# Editing a minibinder against a TIGR00725 family protein

The target is a TIGR00725 family protein.

Target sequence: MKLKIGVMGSANKKQSSHYSEIAYRLGSAIARHDCITITGACPGLPLAAANGAKDEGGLVVGISPALSLWEHINKYHSPAEHHDILIFTGSGLMGREVVNIRSSDIVIVVGGRSGTLGEFSIAYDEGKLIGALLGTDGITSEISNLVTLIKKRTGAKIIYDNDPDNLVERLIHYYGKKHHRRPSCFHEEG

Starting binder: RRRRPIYYITIDGDTVRVSTDDGNWNLTFRVSDLFPFPAFDDDDDDIFLLLILFAIEFLLRRRR

In silico complex, binder last:
Amino acid sequence: MKLKIGVMGSANKKQSSHYSEIAYRLGSAIARHDCITITGACPGLPLAAANGAKDEGGLVVGISPALSLWEHINKYHSPAEHHDILIFTGSGLMGREVVNIRSSDIVIVVGGRSGTLGEFSIAYDEGKLIGALLGTDGITSEISNLVTLIKKRTGAKIIYDNDPDNLVERLIHYYGKKHHRRPSCFHEEG
Amino acid sequence: RRRRPIYYITIDGDTVRVSTDDGNWNLTFRVSDLFPFPAFDDDDDDIFLLLILFAIEFLLRRRR
């Protein structure tokens, strides 16, 4: 079974070309390591990663909050390109985040604002293996500080790197060391 | 050169529809037909996880 790597980041359609190129390289790296890219089927940095993964011949799965393709395009203003599979959950924006995180073996956060913070929080409480791609600004640059403030042990492991290729390689290596995800409900306090 | 289609998966209760953007492929099935002994109790997220795994496996078989 191929590993599924979820890419969570800013869905803002207006991204600097620098951050979009970094996300593109991330998607390319995921595909080169024979991993599946999971996105929220949204514009912005996750779409750039989808593009990079597809250009490398990888499989890309998008998880949409919409009930249908019509709603996806017309209500959520979301793109369909660069995805091989689109799953319409009908869950709404927040419900989609839970499906996104739980579908992923590894979660990578890139840049982002409040939506990405929410996705990080779910991944952290789910005890996920998390990659934080540094040098992408936004909430991702503050994750180490946020973890210090939270003072809650959940079983999550966070790897920080500013190079997309190195980050993916380190995450896959760590995952192979039996990083067993345990929900936060199994951890009292640390 | 013809591009590969995008697969759309819609879930309506126990019914799953799989279609393609080019309209050349359609499949409808029930979750209970795939998993007659569900591995999960009452967690809707587990049903989505199973469907995502099924969709990935299905597409990998059809990459030829």

All structures and binding effects described here come from computed models of the complex, not from measurements.

## L59W

Binder L59, in helix 2, rests against target L59, D84 and I85. Our model suggests that L59W does not affect recognition of the target. Tryptophan meets the same residues, so its extra bulk seems tolerated but unproductive. The starting design remains the current lead.

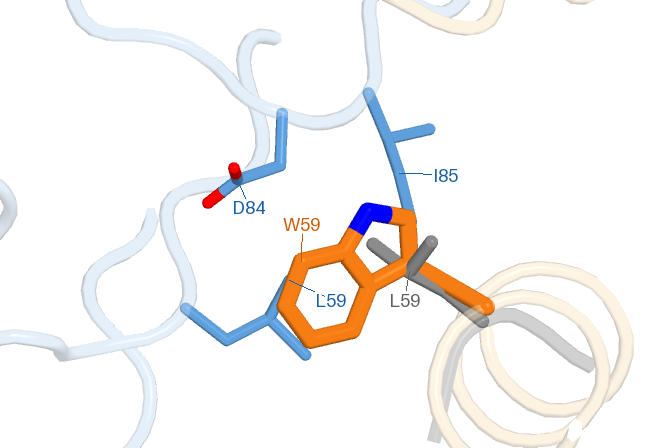
L59W beside target L59, D84 and I85, with the old side chain gray, the new one orange and target residues blue. The close-ups each come from a single predicted structure, whose polar contacts are dashed; the text counts only contacts that most of the models share.

## I11V and L49V

Binder I11, in strand 1, grazes target I87 and F88, while L49 in helix 2 lies against target R102 and S103. Shortening both to valine strengthens predicted binding.

V11 only brushes F88, and V49 keeps R102. Binder T10 gains target F88, and binder D45 trades its salt bridge with R102 for contact with target V98 and V99. Smaller side chains may let the binder settle differently, though neither edit can be credited alone. This variant becomes the current lead.

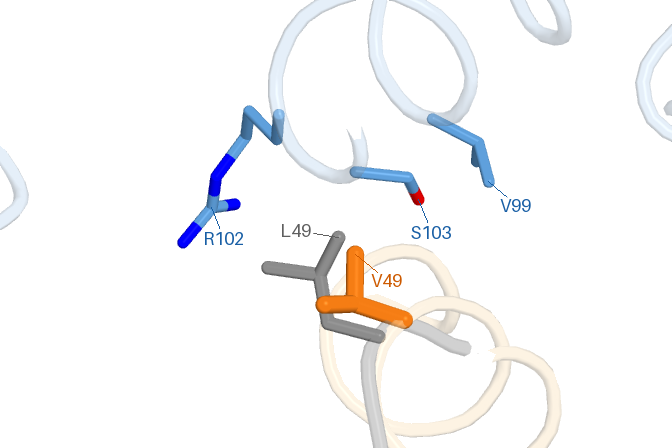
L49V with target V99, R102 and S103.

## I6Q

Binder I6, in the loop before strand 1, touches target L86. Introducing I6Q is expected to leave binding intact. Glutamine keeps that contact and hydrogen-bonds to the backbone of target A80 and H83, but such bonds may only replace ones made with water. I6 stays.

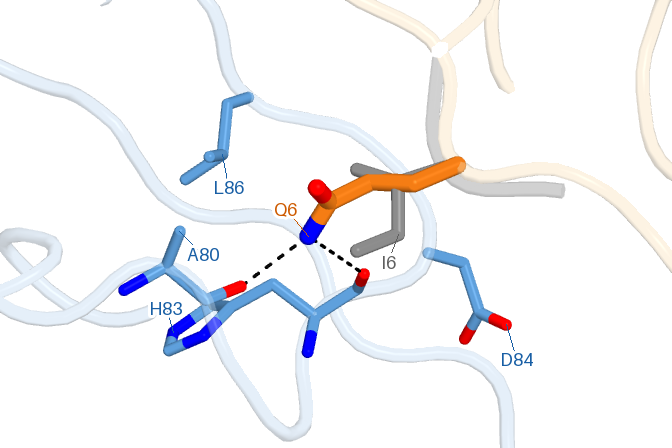
I6Q with target A80, H83, D84 and L86.

## R4Q

Binder R4, a loop residue, forms a salt bridge with target D84 but also sits near the positive charge of target K54. Predicted binding is unaffected by R4Q. Glutamine lets go of the target, and binder R63 takes over the bridge to D84, which may explain the even trade. The edit is not kept.

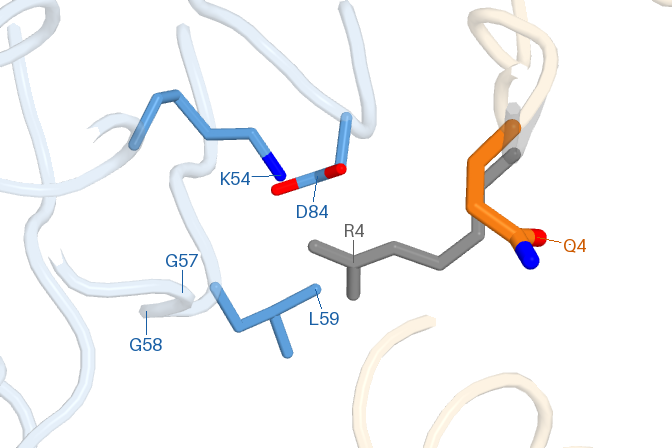
R4Q with target K54, G57, G58, L59 and D84.

## L53N

Consider L53N, which replaces a helix 2 leucine lying against target K4. Relative to the current lead, predicted affinity is raised. Asparagine hydrogen-bonds to K4, probably suiting the lysine's charged tip better than a hydrocarbon does. N53 is carried forward.

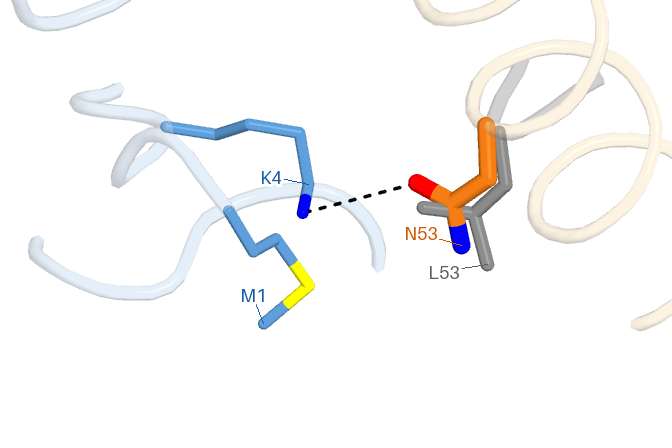
L53N with target M1 and K4.

## A39Y

Binder A39, in helix 1, has no lasting contact with the target. Our model suggests that A39Y makes little difference to recognition. Tyrosine does not engage the target either. Elsewhere, binder N53 gains target M1, and binder D46 loses its salt bridge to target R102. A39 stays.

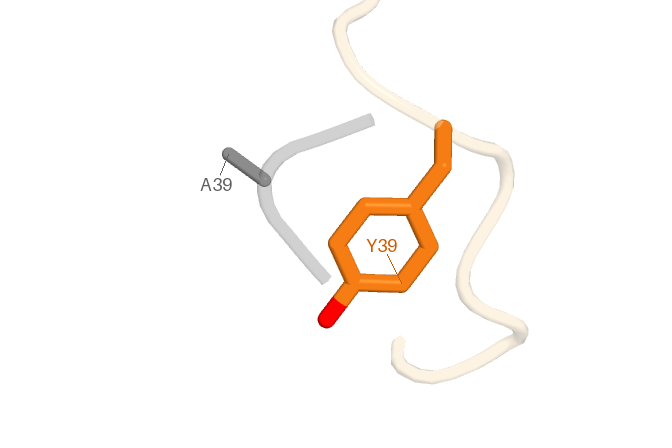
A39Y, with the earlier binder superposed on the new pose and no target residue near enough to draw.

## Y8K

Binder Y8, in strand 1, covers a hydrophobic patch formed by target L69, L86 and F88. Y8K weakens predicted binding. Lysine still reaches L69 and F88 but loses L86. A flexible, charged chain is probably a poor substitute for a flat ring on this surface, and Y8 is retained.

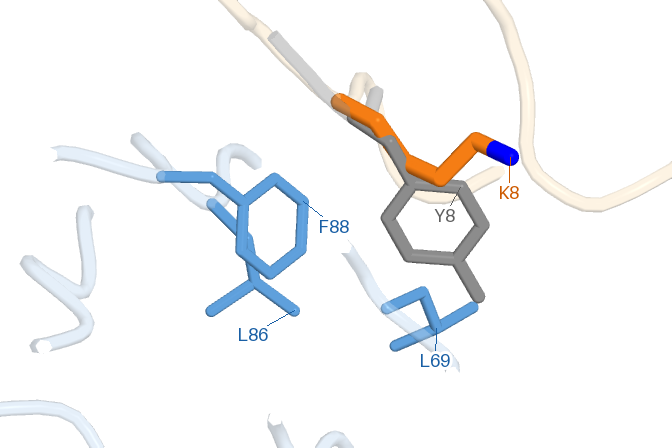
Y8K with target L69, L86 and F88.

## Y8H, L59I and L60I

This variant changes the same tyrosine along with two helix 2 leucines. Binder L59 touches target L59, D84 and I85, and binder L60 touches target K2 and L59. Introducing all three edits should, by the model, leave binding intact.

Histidine covers the whole patch, consistent with a ring being what position 8 needs. Binder I59 keeps only target I85, and I60 only target L59, so this end of the helix seems forgiving. The current lead stands.

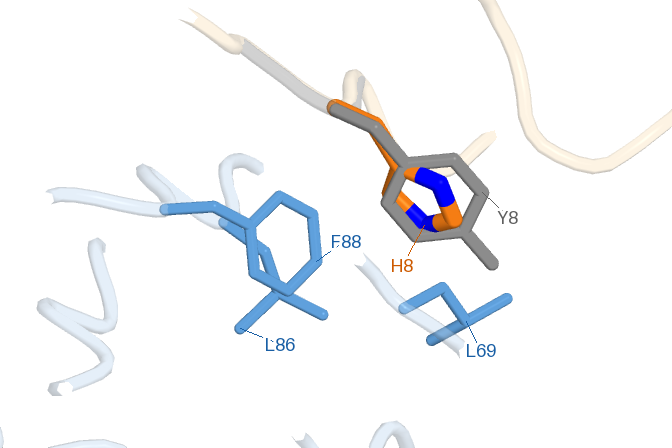
Y8H with target L69, L86 and F88.

## L60V

Here binder L60, against target K2 and L59, is shortened on its own to valine. Predicted binding is essentially unaffected. Valine only skims those residues, suggesting that they contribute little through this position. The salt bridge from binder D46 to target R102 again disappears without evident cost. L60 stays.

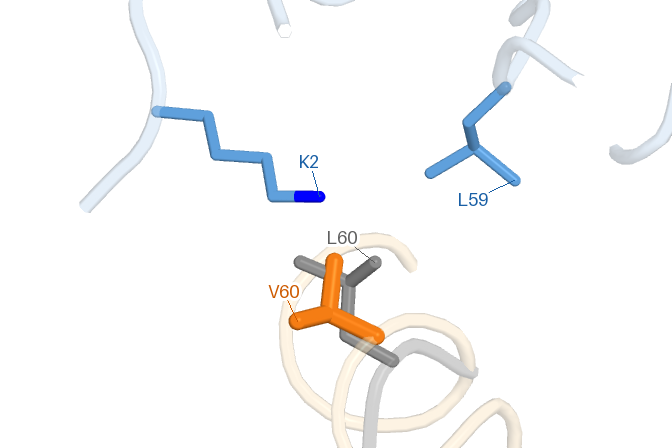
L60V with target K2 and L59.

## D46K, N53W and I56Y

Binder D46, in a loop, pairs with target R102, and N53 hydrogen-bonds to target K4. Binder I56, in helix 2, nestles among target K4, I36, L59 and V61. With these three replaced, predicted affinity falls sharply.

K46 leaves the target, and W53 touches target M1 instead of bonding to K4. Y56 hydrogen-bonds to target K2 but gives up K4 and V61, while binder I6 and T10 lose contacts too. The ring may be too large for the isoleucine's niche, though the other edits could share the blame. None is kept.

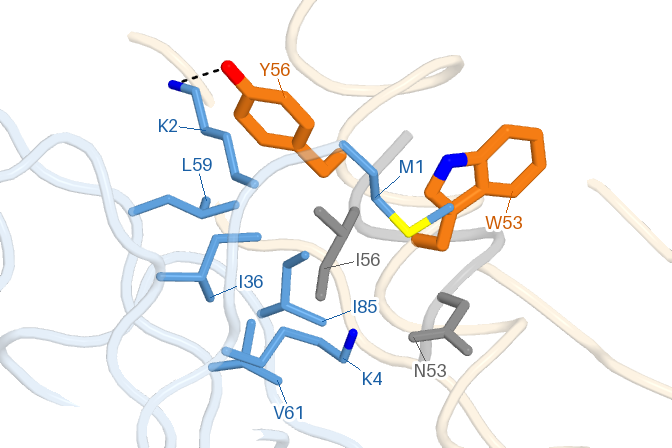
I56Y and N53W with target M1, K2, K4, I36, L59, V61 and I85.

## A39N and I56F

This variant alters binder A39, away from the target, and I56, in its niche among target K4, I36, L59 and V61. Our model suggests that the pair severely hinders recognition.

N39 makes no contact. F56 loses target L59 and reaches I85, while binder A55 loses I85 and binder I6 loses target A80 and L86. Since position 39 tolerated tyrosine, the likelier cause is the ring at 56 displacing its neighbours. The current lead is unchanged.

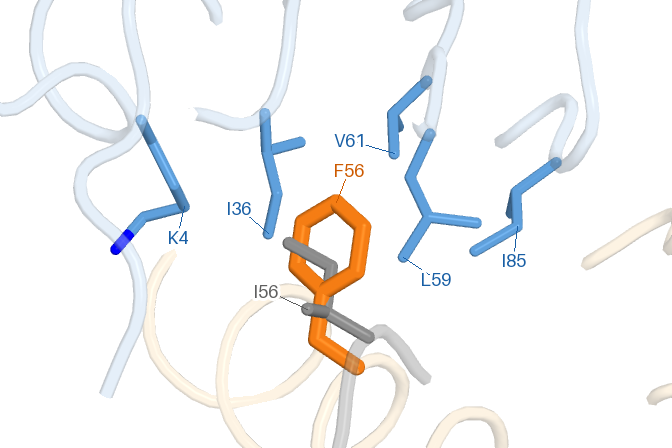
I56F with target K4, I36, L59, V61 and I85.

## D46H, F48K and V49N

Binder D46 pairs with target R102. At the start of helix 2, F48 lies across target I87, T89 and V99, and V49 touches R102. Together, these edits weaken predicted binding.

H46 just grazes R102, and K48 keeps only V99. N49 hydrogen-bonds to the backbone of target R102 and S103 and to the S103 side chain. These bonds apparently cannot offset the lost hydrophobic cover, although the edits are not tested separately. The variant is dropped.

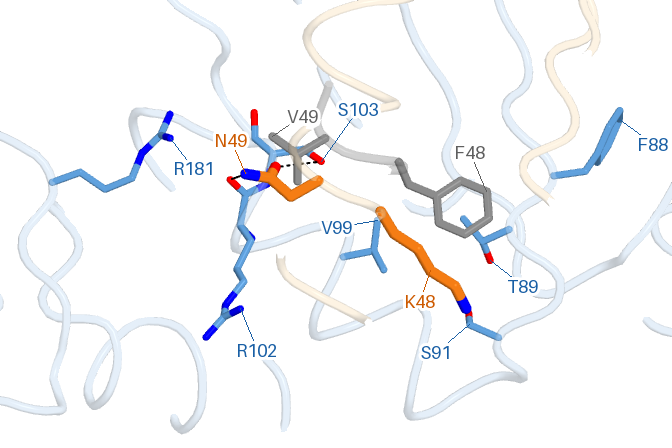
F48K and V49N with target F88, T89, S91, V99, R102, S103 and R181.

## R4Q, I9L and D43Q

In the current lead, binder R4 no longer holds the target, and loop residue D43 pairs with target R102. Binder I9, in strand 1, touches target I85 and I87 and makes backbone hydrogen bonds with L86 and F88. Introducing these edits is predicted to leave binding intact.

Neither glutamine engages the target. L9 loses I85 but preserves the backbone bonds, and binder V11 adds one to F88. Strand pairing thus appears to matter more than the D43 salt bridge. The edits are not kept.

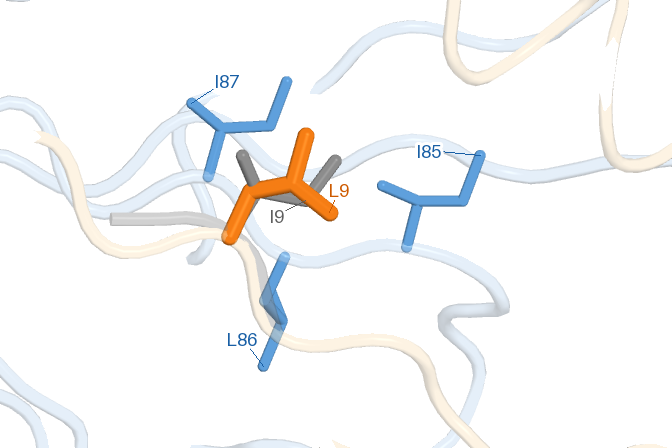
I9L with target I85, L86 and I87.

## I52V

Here binder I52, in helix 2 against target I63, I87 and S103, is trimmed to valine. Predicted binding is enhanced. Valine keeps the same partners, and binder V49 now reaches target V99. Removing a methyl group may let the helix sit more snugly. This variant becomes the current lead.

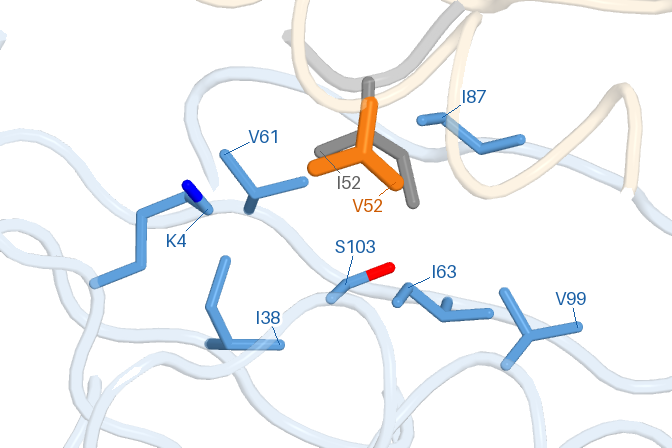
I52V with target K4, I38, V61, I63, I87, V99 and S103.

## Y8F, F40Y and E57K

Binder Y8 covers target L69, L86 and F88, F40 in helix 1 is off the interface, and E57 in helix 2 brushes target M1. With all three edited, predicted affinity rises.

F8 covers the same patch, so the hydroxyl seems dispensable. Y40 stays clear of the target, K57 lies more fully against M1, and binder V52 loses target I87. The contacts do not show which edit is responsible. All three are carried forward.

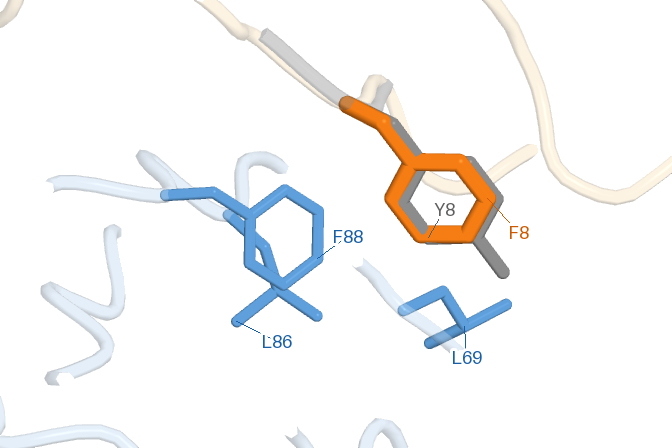
Y8F with target L69, L86 and F88.

## D46L, I56F and K57M

Binder D46 now only grazes target V99. I56 sits among target M1, K4, I36, L59 and V61, and K57 lies against M1. Our model suggests that these edits greatly hinder recognition.

None of the new side chains holds the target, and binder L59 loses target L59, suggesting that helix 2 has shifted. An aromatic at 56 again accompanies a large loss, though it is never tested alone. The current lead stands.

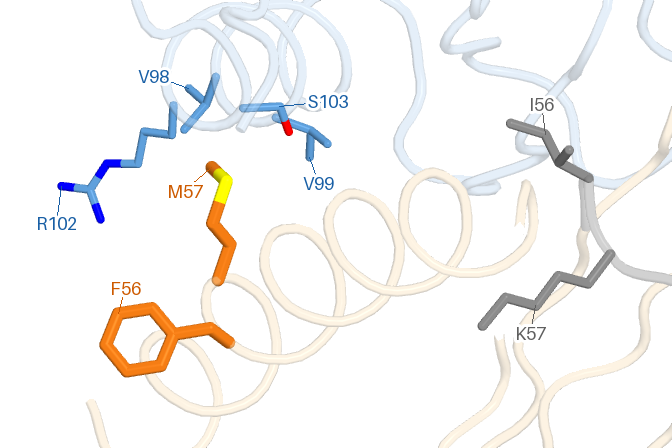
I56F and K57M, with the earlier binder superposed on the new pose and target V98, V99, R102 and S103 drawn.

## What this target wants

The best design carries Y8F, I11V, F40Y, L49V, I52V, L53N and E57K. It is predicted to bind far better than the start, with a confidently modelled interface.

Final binder: RRRRPIYFITVDGDTVRVSTDDGNWNLTFRVSDLFPFPAYDDDDDDIFVLLVNFAIKFLLRRRR

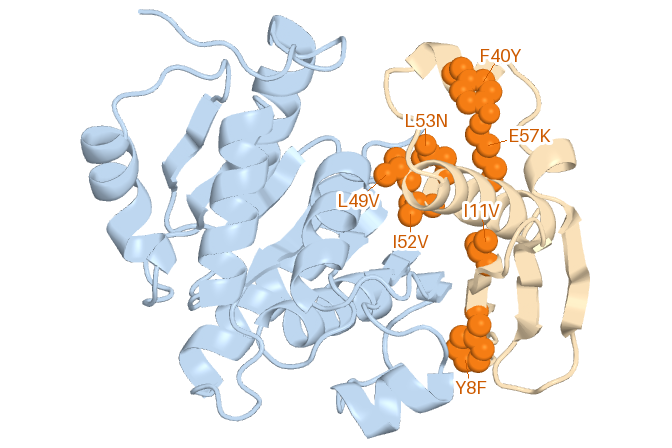
The final complex, with the target pale blue, the binder pale orange and side chains that differ from the start as orange spheres.

The predictions favor a binder strand that pairs with the target's, using the backbone of binder positions 7 and 9 against target D84, L86 and F88. Position 8 does best with a ring over target L69, L86 and F88, and lysine there is unfavorable.

Along binder helix 2, they favor keeping phenylalanine at 48 against target T89 and V99, compact valines at 49 and 52 near V99, R102, I63 and S103, and asparagine at 53 to hydrogen-bond with target K4. Isoleucine at 56, among target K4, I36, L59 and V61, looks especially worth preserving, since every variant with an aromatic there fares far worse in the models. Making 48 and 49 polar is also disfavored, on the evidence of one combined variant.

Binder positions 4, 6, 39, 59 and 60 tolerate the changes tried, and individual salt bridges to target R102 appear expendable. Overall, the predictions reward well-fitted side chains over added bulk.